Interviewer: The target is an ArsR family transcriptional regulator from Nocardia, and the binder is a minibinder of 89 residues.
Target sequence: MPELSELLASLPRLKLVAFLEGCGEAEFGVIARLCELNKSTMSKAMTVLEDAGYVSVRKGYAGRRPKTWLALTDSGRRAYREHLAALTALTQSAQQNFAQMQPTPDGT
Starting design: MTLLERVRELAKRGKGSREEVIEAYKILAKYFKARAKDKRYSKKKRKIYKKMRNFAVSSRKEFEKGGDIEEFVFSYRLLQGMSLVARLL

Co-folded model of the target and the binder:
Amino acid sequence: MPELSELLASLPRLKLVAFLEGCGEAEFGVIARLCELNKSTMSKAMTVLEDAGYVSVRKGYAGRRPKTWLALTDSGRRAYREHLAALTALTQSAQQNFAQMQPTPDGT
Amino acid sequence: MTLLERVRELAKRGKGSREEVIEAYKILAKYFKARAKDKRYSKKKRKIYKKMRNFAVSSRKEFEKGGDIEEFVFSYRLLQGMSLVARLL
């Protein structure tokens, strides 16, 4: 039975995980800009998700400039999908007035 | 095959002509422009679709300067991420 994740109830964490579910891997600054998360909020979300094993963090350099890359782990992908399934089940219980929340690949 | 299915297949294949990549970006930009103007979506959702359209336009222009198809594949994956975020809003 799918259950809501307390960790993913946070919108910044859910946005970060949803973004990575769609793209796989991306650089910290790219994620922050495209998801409209400030660096402080992004950094806190990243730390929580890494500690939970949902996101892997890889550090490197572009020249002398440090870069941080985030990727969604298999565990994080499963947690994200379970969370969305639980939200869908909850909205169906509440009389189907609410649009379903599912991952949608672009295009049809 | 729809226009979007052609773009998806190009990204999945990871090989194609420069003309195909440029056309794929134009298809994506047109698609997201239409969604950014669709008032059935919330203001927040339309804002992210506008950002996605602008991203597709900027990415095409950079590609025209000498990019390769790996850049397109990466840009396409970022747009997939933004699409899932848009569904949350």
Every structure and outcome discussed here is computed, and no experiment has checked any of it. The first edit is Q80H, on the binder's helix 4. How does it do?

Designer: It brings a predicted gain, so Q80H is carried forward into the parent. Q80 rests against the target's G22. H80 stays there and adds an H-bond to the backbone of G22, while the whole pose shifts somewhat. The extra polar contact is a likely reason for the gain.

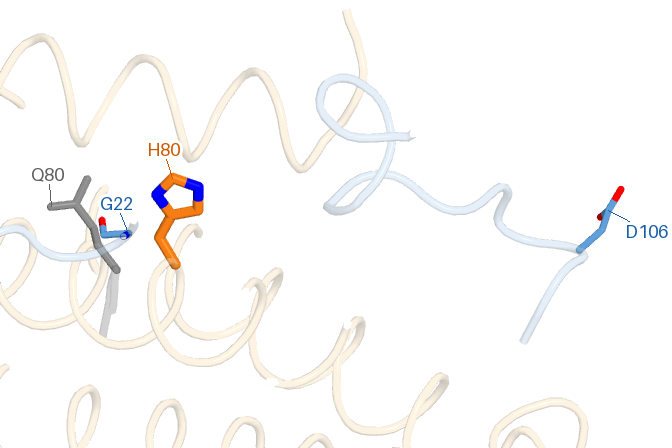
Close-up of Q80H, with the old side chain in gray, the new one in orange and the target's G22 and D106 in blue. In every panel, a dashed line is a polar contact in that particular model; the text counts only contacts that most of the models share.

Interviewer: Next come G81Y + R87N, both on helix 4. What happens to this pair?

Designer: The design is predicted to bind far worse, and the parent stays as it is. In the parent, G81 only grazes the target's A18, F19, G22 and C23, and R87 has no lasting contact. The model can't settle on a pose for the double variant, so there are no new contacts to read. A bulky tyrosine may not fit where a glycine sat, though the edits aren't separated.

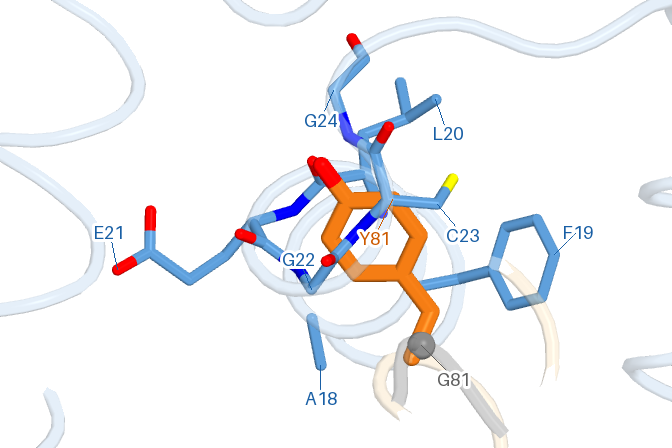
Close-up of G81Y laid onto the parent's pose, with target residues including A18, F19, G22 and C23.

Interviewer: Then S83T + L88A, again on helix 4. Better or worse?

Designer: A large predicted loss, and neither edit is kept. S83 has no steady contact with the target, but L88 sits against the target's L14 and K15. The variant has no reliable pose. Alanine offers much less greasy surface than leucine, which could account for the loss, although S83T came along with it.

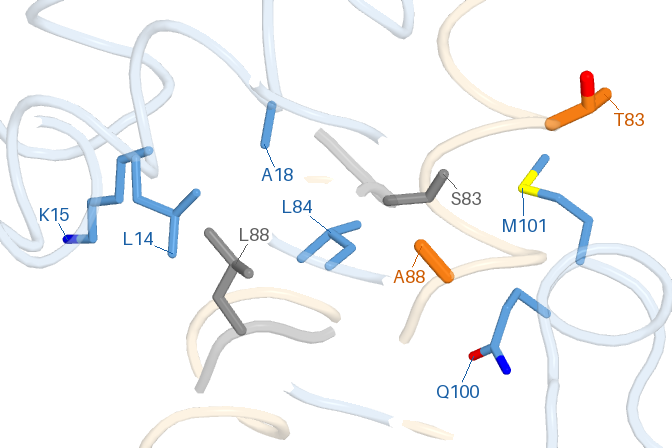
Close-up of L88A + S83T laid onto the parent's pose, with target residues including L14, K15 and A18.

Interviewer: The following edit is V7A, on helix 1. Does it matter there?

Designer: It does: the design is predicted to bind worse, and V7 remains. Yet neither V7 nor A7 has a steady contact with the target. The pose shifts, but the contacts don't say why the prediction drops.

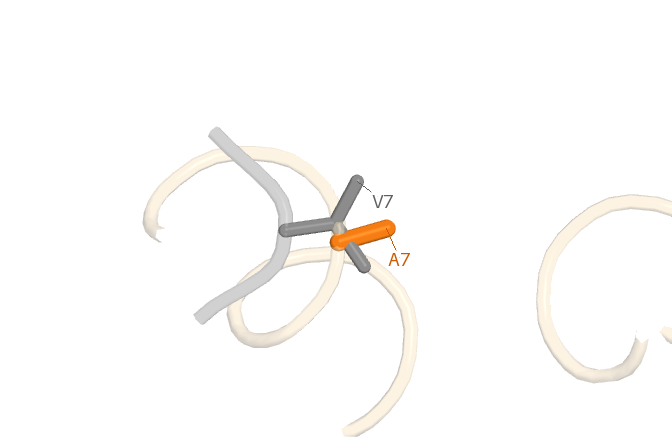
Close-up of V7A, where no target residue is close enough to be drawn.

Interviewer: Now Y31D on helix 2, together with L78E on helix 4. How does that design fare?

Designer: Far worse, by prediction, so the parent doesn't change. Y31 makes no steady contact. L78 lies against the target's F19, C23 and V30, a largely greasy patch. No dependable pose emerges for the variant. A charged glutamate is a poor match for such a patch, which may be part of the problem, but Y31D can't be ruled out.

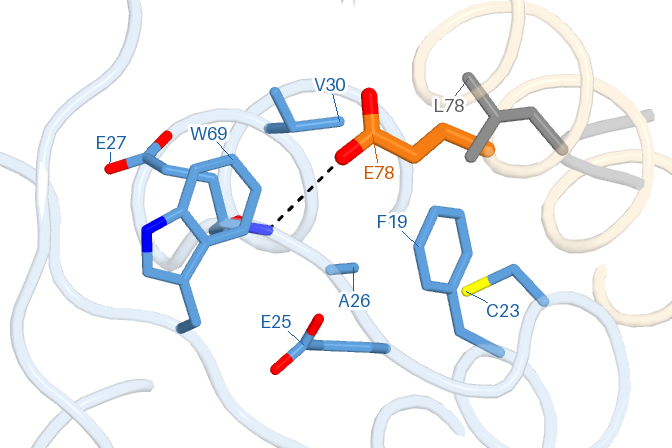
Close-up of L78E, with target residues including F19, C23 and V30.

Interviewer: What about L84Q + R87K, two more edits on helix 4?

Designer: There is a predicted loss, and both are dropped. L84 touches the target's A18, E21 and G22, whereas Q84 holds on to A18 alone. R87 has no steady contact before or after its change to lysine. Elsewhere the binder's R77 gains an H-bond to the backbone of the target's C23, and L88 reaches A18, but these don't make up for it. Swapping a greasy side chain for a polar one probably hurts.

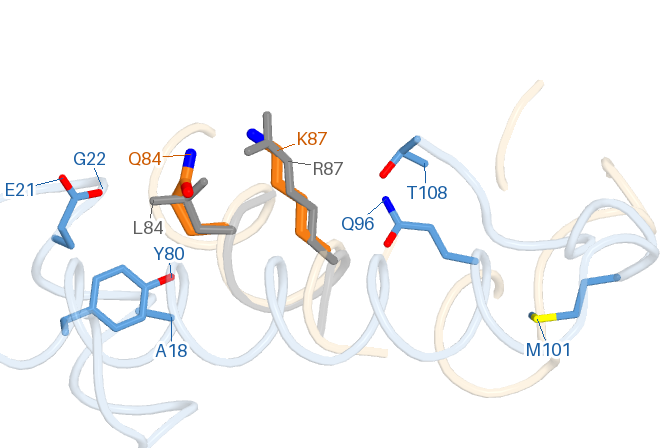
Close-up of L84Q + R87K, with target residues including A18, E21 and G22.

Interviewer: Position 84 returns in the next design, as L84F, joined by K51R on helix 3. What is the result?

Designer: A large predicted gain, and both edits enter the parent. F84 keeps the contacts L84 had with the target's A18, E21 and G22. R51 likewise keeps the salt bridge K51 made with the target's E36. The binder's L88 gains A18, while its L78 loses C23. The phenylalanine's larger surface may help, but the two edits aren't tested apart.

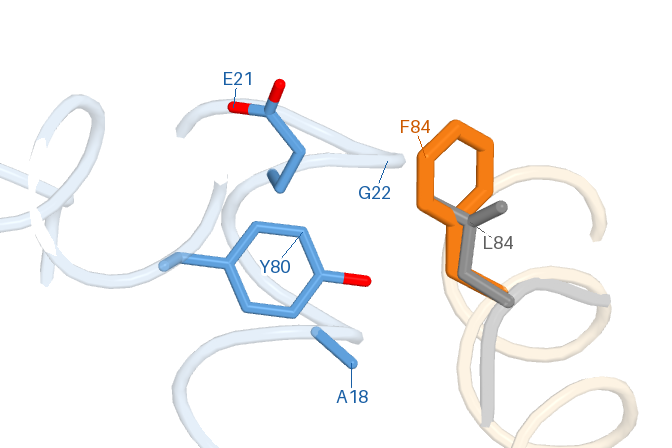
Close-up of L84F, with the target's A18, E21, G22 and Y80.

Interviewer: With F84 now in the parent, the next edit is F84H. Does another aromatic ring serve as well?

Designer: No, this design is predicted to bind far worse, and F84 stays. Histidine still touches the target's A18 and G22 but loses E21. It is smaller and more polar than phenylalanine, so it probably covers this spot less well.

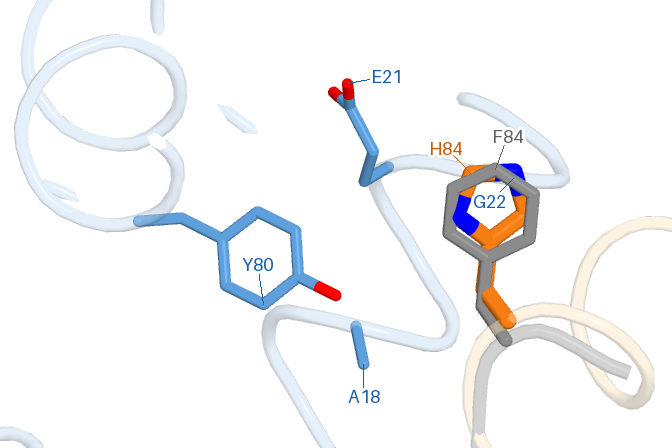
Close-up of F84H, with the target's A18, E21, G22 and Y80.

Interviewer: M82E + F84I comes next, both on helix 4. And the outcome?

Designer: Again a large predicted loss, with nothing carried over. M82 lies on the target's F19 and L34, and F84 on A18, E21 and G22. The model finds no trustworthy placement for the variant. Putting a charge beside greasy F19 and L34 is a plausible cause, but the isoleucine could share the blame.

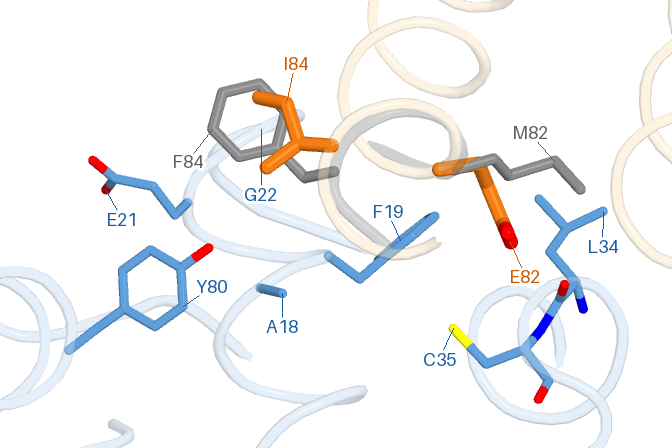
Close-up of F84I + M82E laid onto the parent's pose, with target residues including F19, L34, A18 and G22.

Interviewer: And F84M + L88M, which puts a methionine at each position?

Designer: It is predicted to bind far worse, leaving the parent in place. M84 has only slight contact with the target's A18, E21, G22 and Y80, where F84 sat firmly on the first three. M88 keeps L14 and K15 but loses A18. Both side chains are still greasy, so the weaker contact, not polarity, is the likelier explanation.

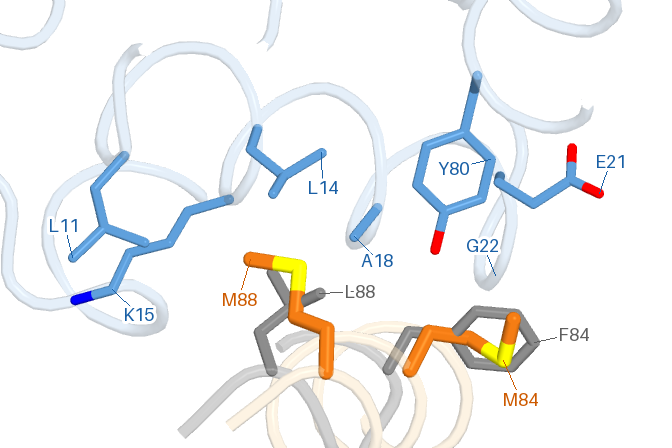
Close-up of L88M + F84M, with target residues including L14, K15, A18, E21 and G22.

Interviewer: Next, R77L + G81F on helix 4. How does the prediction go?

Designer: Sharply down, a large predicted loss, and the parent holds. R77 sits against the target's C23, and G81 lightly touches A18, F19, G22 and C23. The variant's pose is too uncertain to interpret. As with G81Y, a large ring in place of a glycine may simply be too big, but R77L changes at the same time.

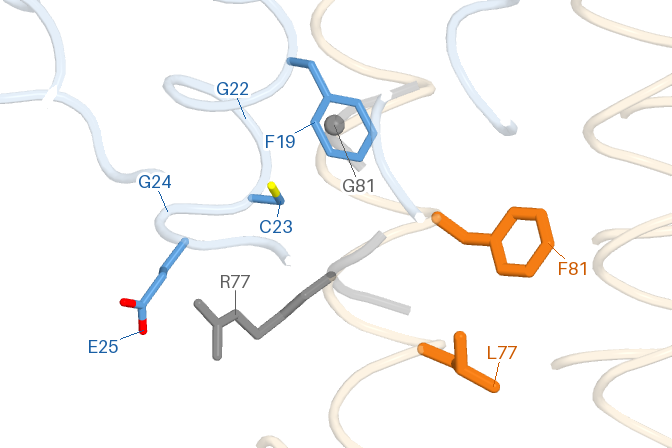
Close-up of R77L + G81F laid onto the parent's pose, with target residues including F19, G22 and C23.

Interviewer: The next design has R77K + L88Q. Does keeping a positive charge at 77 help?

Designer: Not in this pairing, which is predicted to bind far worse and is set aside. R77 contacts the target's C23, and L88 contacts L14, K15 and A18. The model gives no clear pose for the pair. Glutamine is polar where leucine was greasy, a likely handicap, but the lysine's own effect stays hidden.

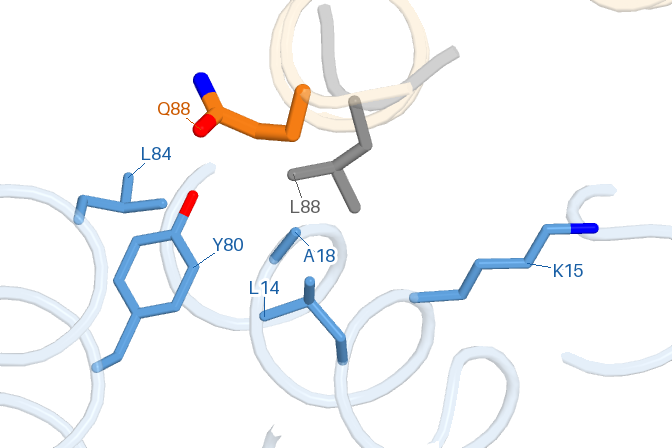
Close-up of L88Q laid onto the parent's pose, with target residues including L14, K15 and A18.

Interviewer: Then L78Y + H80T, still on helix 4?

Designer: Another large predicted loss, so L78 and H80 both stay. L78 rests on the target's F19, V30 and L34, while H80 touches G22 and H-bonds to its backbone. The variant can't be placed with any certainty. Tyrosine is bulkier than leucine and threonine smaller than histidine, so either could be at fault.

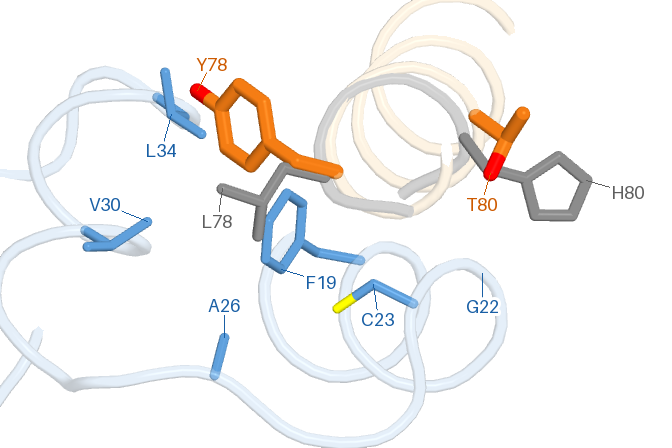
Close-up of L78Y + H80T laid onto the parent's pose, with target residues including F19, G22, V30 and L34.

Interviewer: R77V + L88D follows. What does the model say?

Designer: Far worse binding is predicted, and the parent is kept. The same contacts are at stake: R77 with the target's C23, and L88 with L14, K15 and A18. Once more there is no pose to rely on. A charged aspartate probably suits the greasy side of that pocket badly, even with K15 nearby, but R77V may contribute.

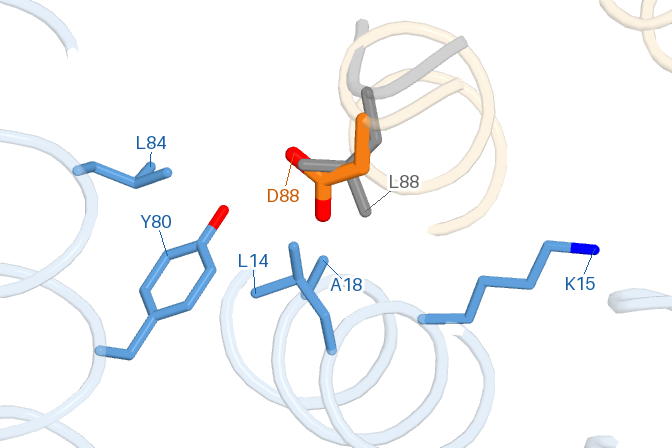
Close-up of L88D laid onto the parent's pose, with target residues including L14, K15 and A18.

Interviewer: A single edit now, V85L on helix 4. Does a slightly larger greasy side chain pay off?

Designer: No, it brings a large predicted loss, and V85 remains. L85 keeps the target's K15 and F19 and even adds C35. At the same time the binder's M82 loses its contact with F19. The extra bulk may disturb that neighbor, though the contacts hardly explain so large a drop.

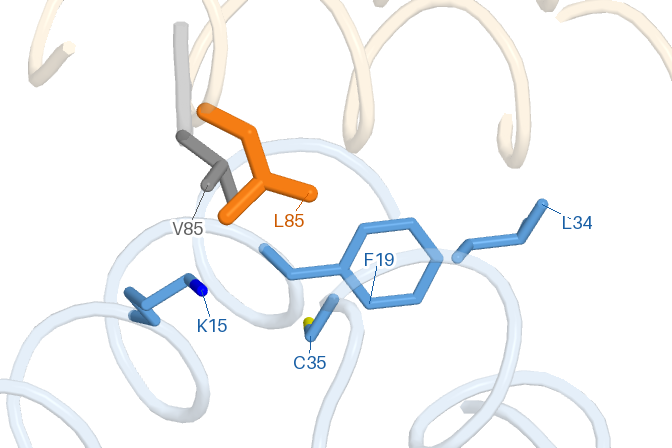
Close-up of V85L, with the target's K15, F19, L34 and C35.

Interviewer: R77N is next, this time with no partner. How does it compare?

Designer: It is predicted to bind far worse, so R77 stays. Asparagine still touches the target's C23, just as arginine does, so the listed contacts don't account for the result. Asparagine is shorter and uncharged, and one of those differences may matter.

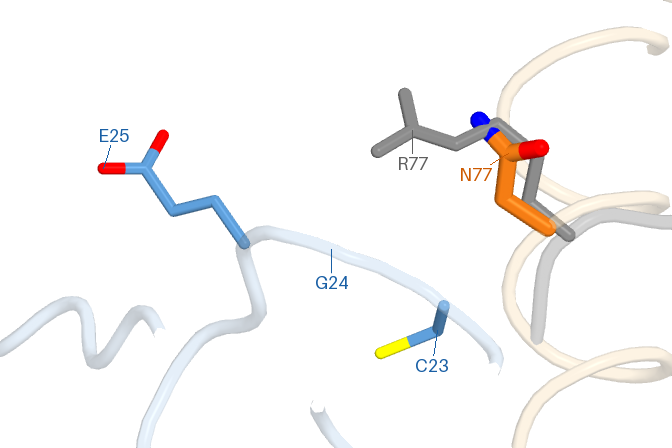
Close-up of R77N, with the target's C23, G24 and E25.

Interviewer: And H80Y, also alone?

Designer: A large predicted loss, and H80 keeps its place. Tyrosine still sits on the target's G22, but the H-bond to the backbone of G22 is gone. Losing that polar contact is the likely reason.

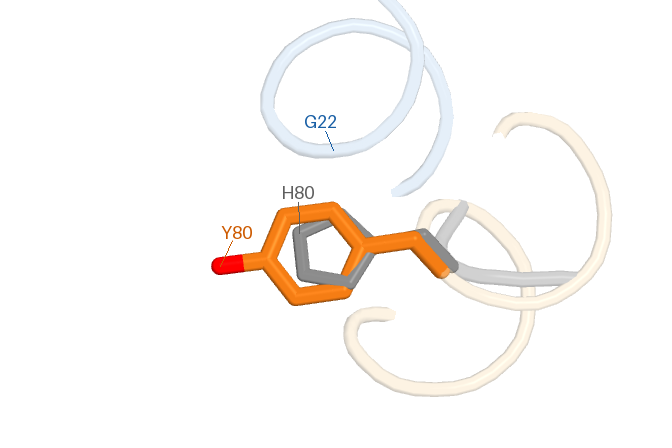
Close-up of H80Y, with the target's G22.

Interviewer: The next design pairs I22V on helix 2 with L78D on helix 4. An acid at 78, then?

Designer: Yes, and it gives a predicted gain, so both edits join the parent. Residue 22 has no steady contact either way. D78 keeps the target's V30 but gives up F19 and L34. H80, F84 and L88 also lose some contacts. In return, the binder's F55 now meets the target's V30 and R33, and S58 H-bonds to R33. These new helix 3 contacts may outweigh the losses, but neither edit is isolated.

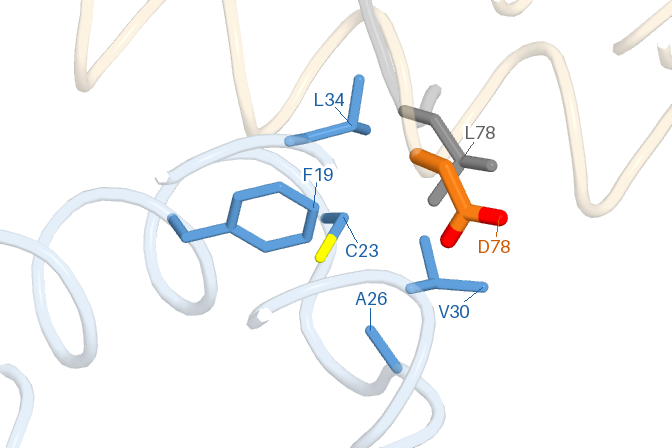
Close-up of L78D, with target residues including F19, V30 and L34.

Interviewer: That brings us to K44A + S58E, both on helix 3. What do they do?

Designer: They are predicted to bind far worse, and the parent is unchanged. K44 has no steady contact, nor does A44. S58 loses its H-bond to the target's R33, and E58 makes no steady contact in its place, despite a charge opposite to arginine's. The binder's L89 also loses the target's K15. The missing H-bond is a plausible cause, with K44A not excluded.

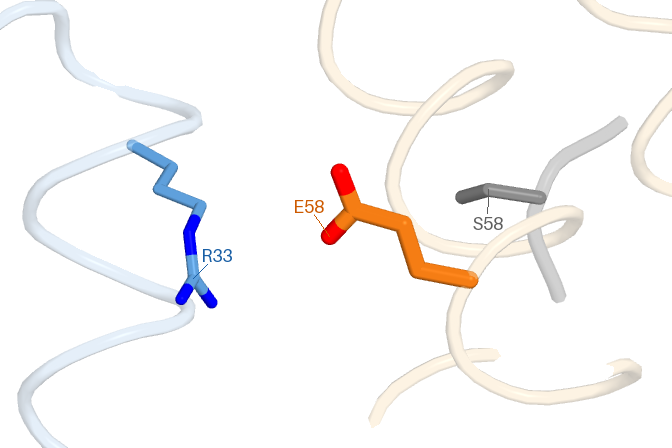
Close-up of S58E, with the target's R33.

Interviewer: Which design is the best overall, then?

Designer: The parent as it now stands, with Q80H, K51R, L84F, I22V and L78D. It is predicted to bind far better than the starting design.
Final design: MTLLERVRELAKRGKGSREEVVEAYKILAKYFKARAKDKRYSKKKRKIYKRMRNFAVSSRKEFEKGGDIEEFVFSYRDLHGMSFVARLL

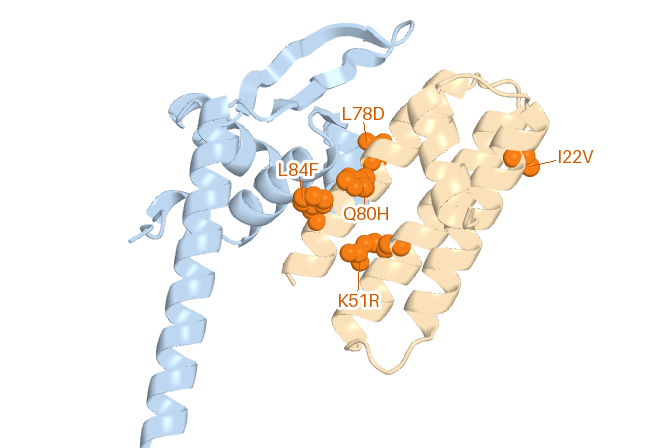
The whole final complex, target pale blue and binder pale orange, with the side chains that differ from the start as orange spheres.

Interviewer: What does this target want from a binder?

Designer: The predictions favor a mostly greasy helix 4 with a few well-placed polar groups, backed by helix 3.

At 84, they favor a phenylalanine against the target's E21 and G22. Histidine alone loses, as do glutamine, isoleucine and methionine in pairs. At 88, leucine suits L14 and A18; alanine, methionine, glutamine and aspartate all lose, though always alongside another edit. Valine is favored over leucine at 85, and M82 covers F19, L34 and C35, where a glutamate was tried only in a losing pair.

H80 is worth keeping for its H-bond to the backbone of G22. On helix 3, a basic residue at 51 answers the target's E36, F55 covers V30, R33 and L34, and S58 H-bonds to R33.

Some lessons are less certain. Large rings at G81 are best avoided, though both came in pairs. R77 is best left alone, yet it has no listed contact in the final design, so its role is unclear. At 78, aspartate gains beside I22V while glutamate and tyrosine lose in other pairs, so no simple rule holds. And V7A warns that even an edit away from the interface can carry a predicted cost.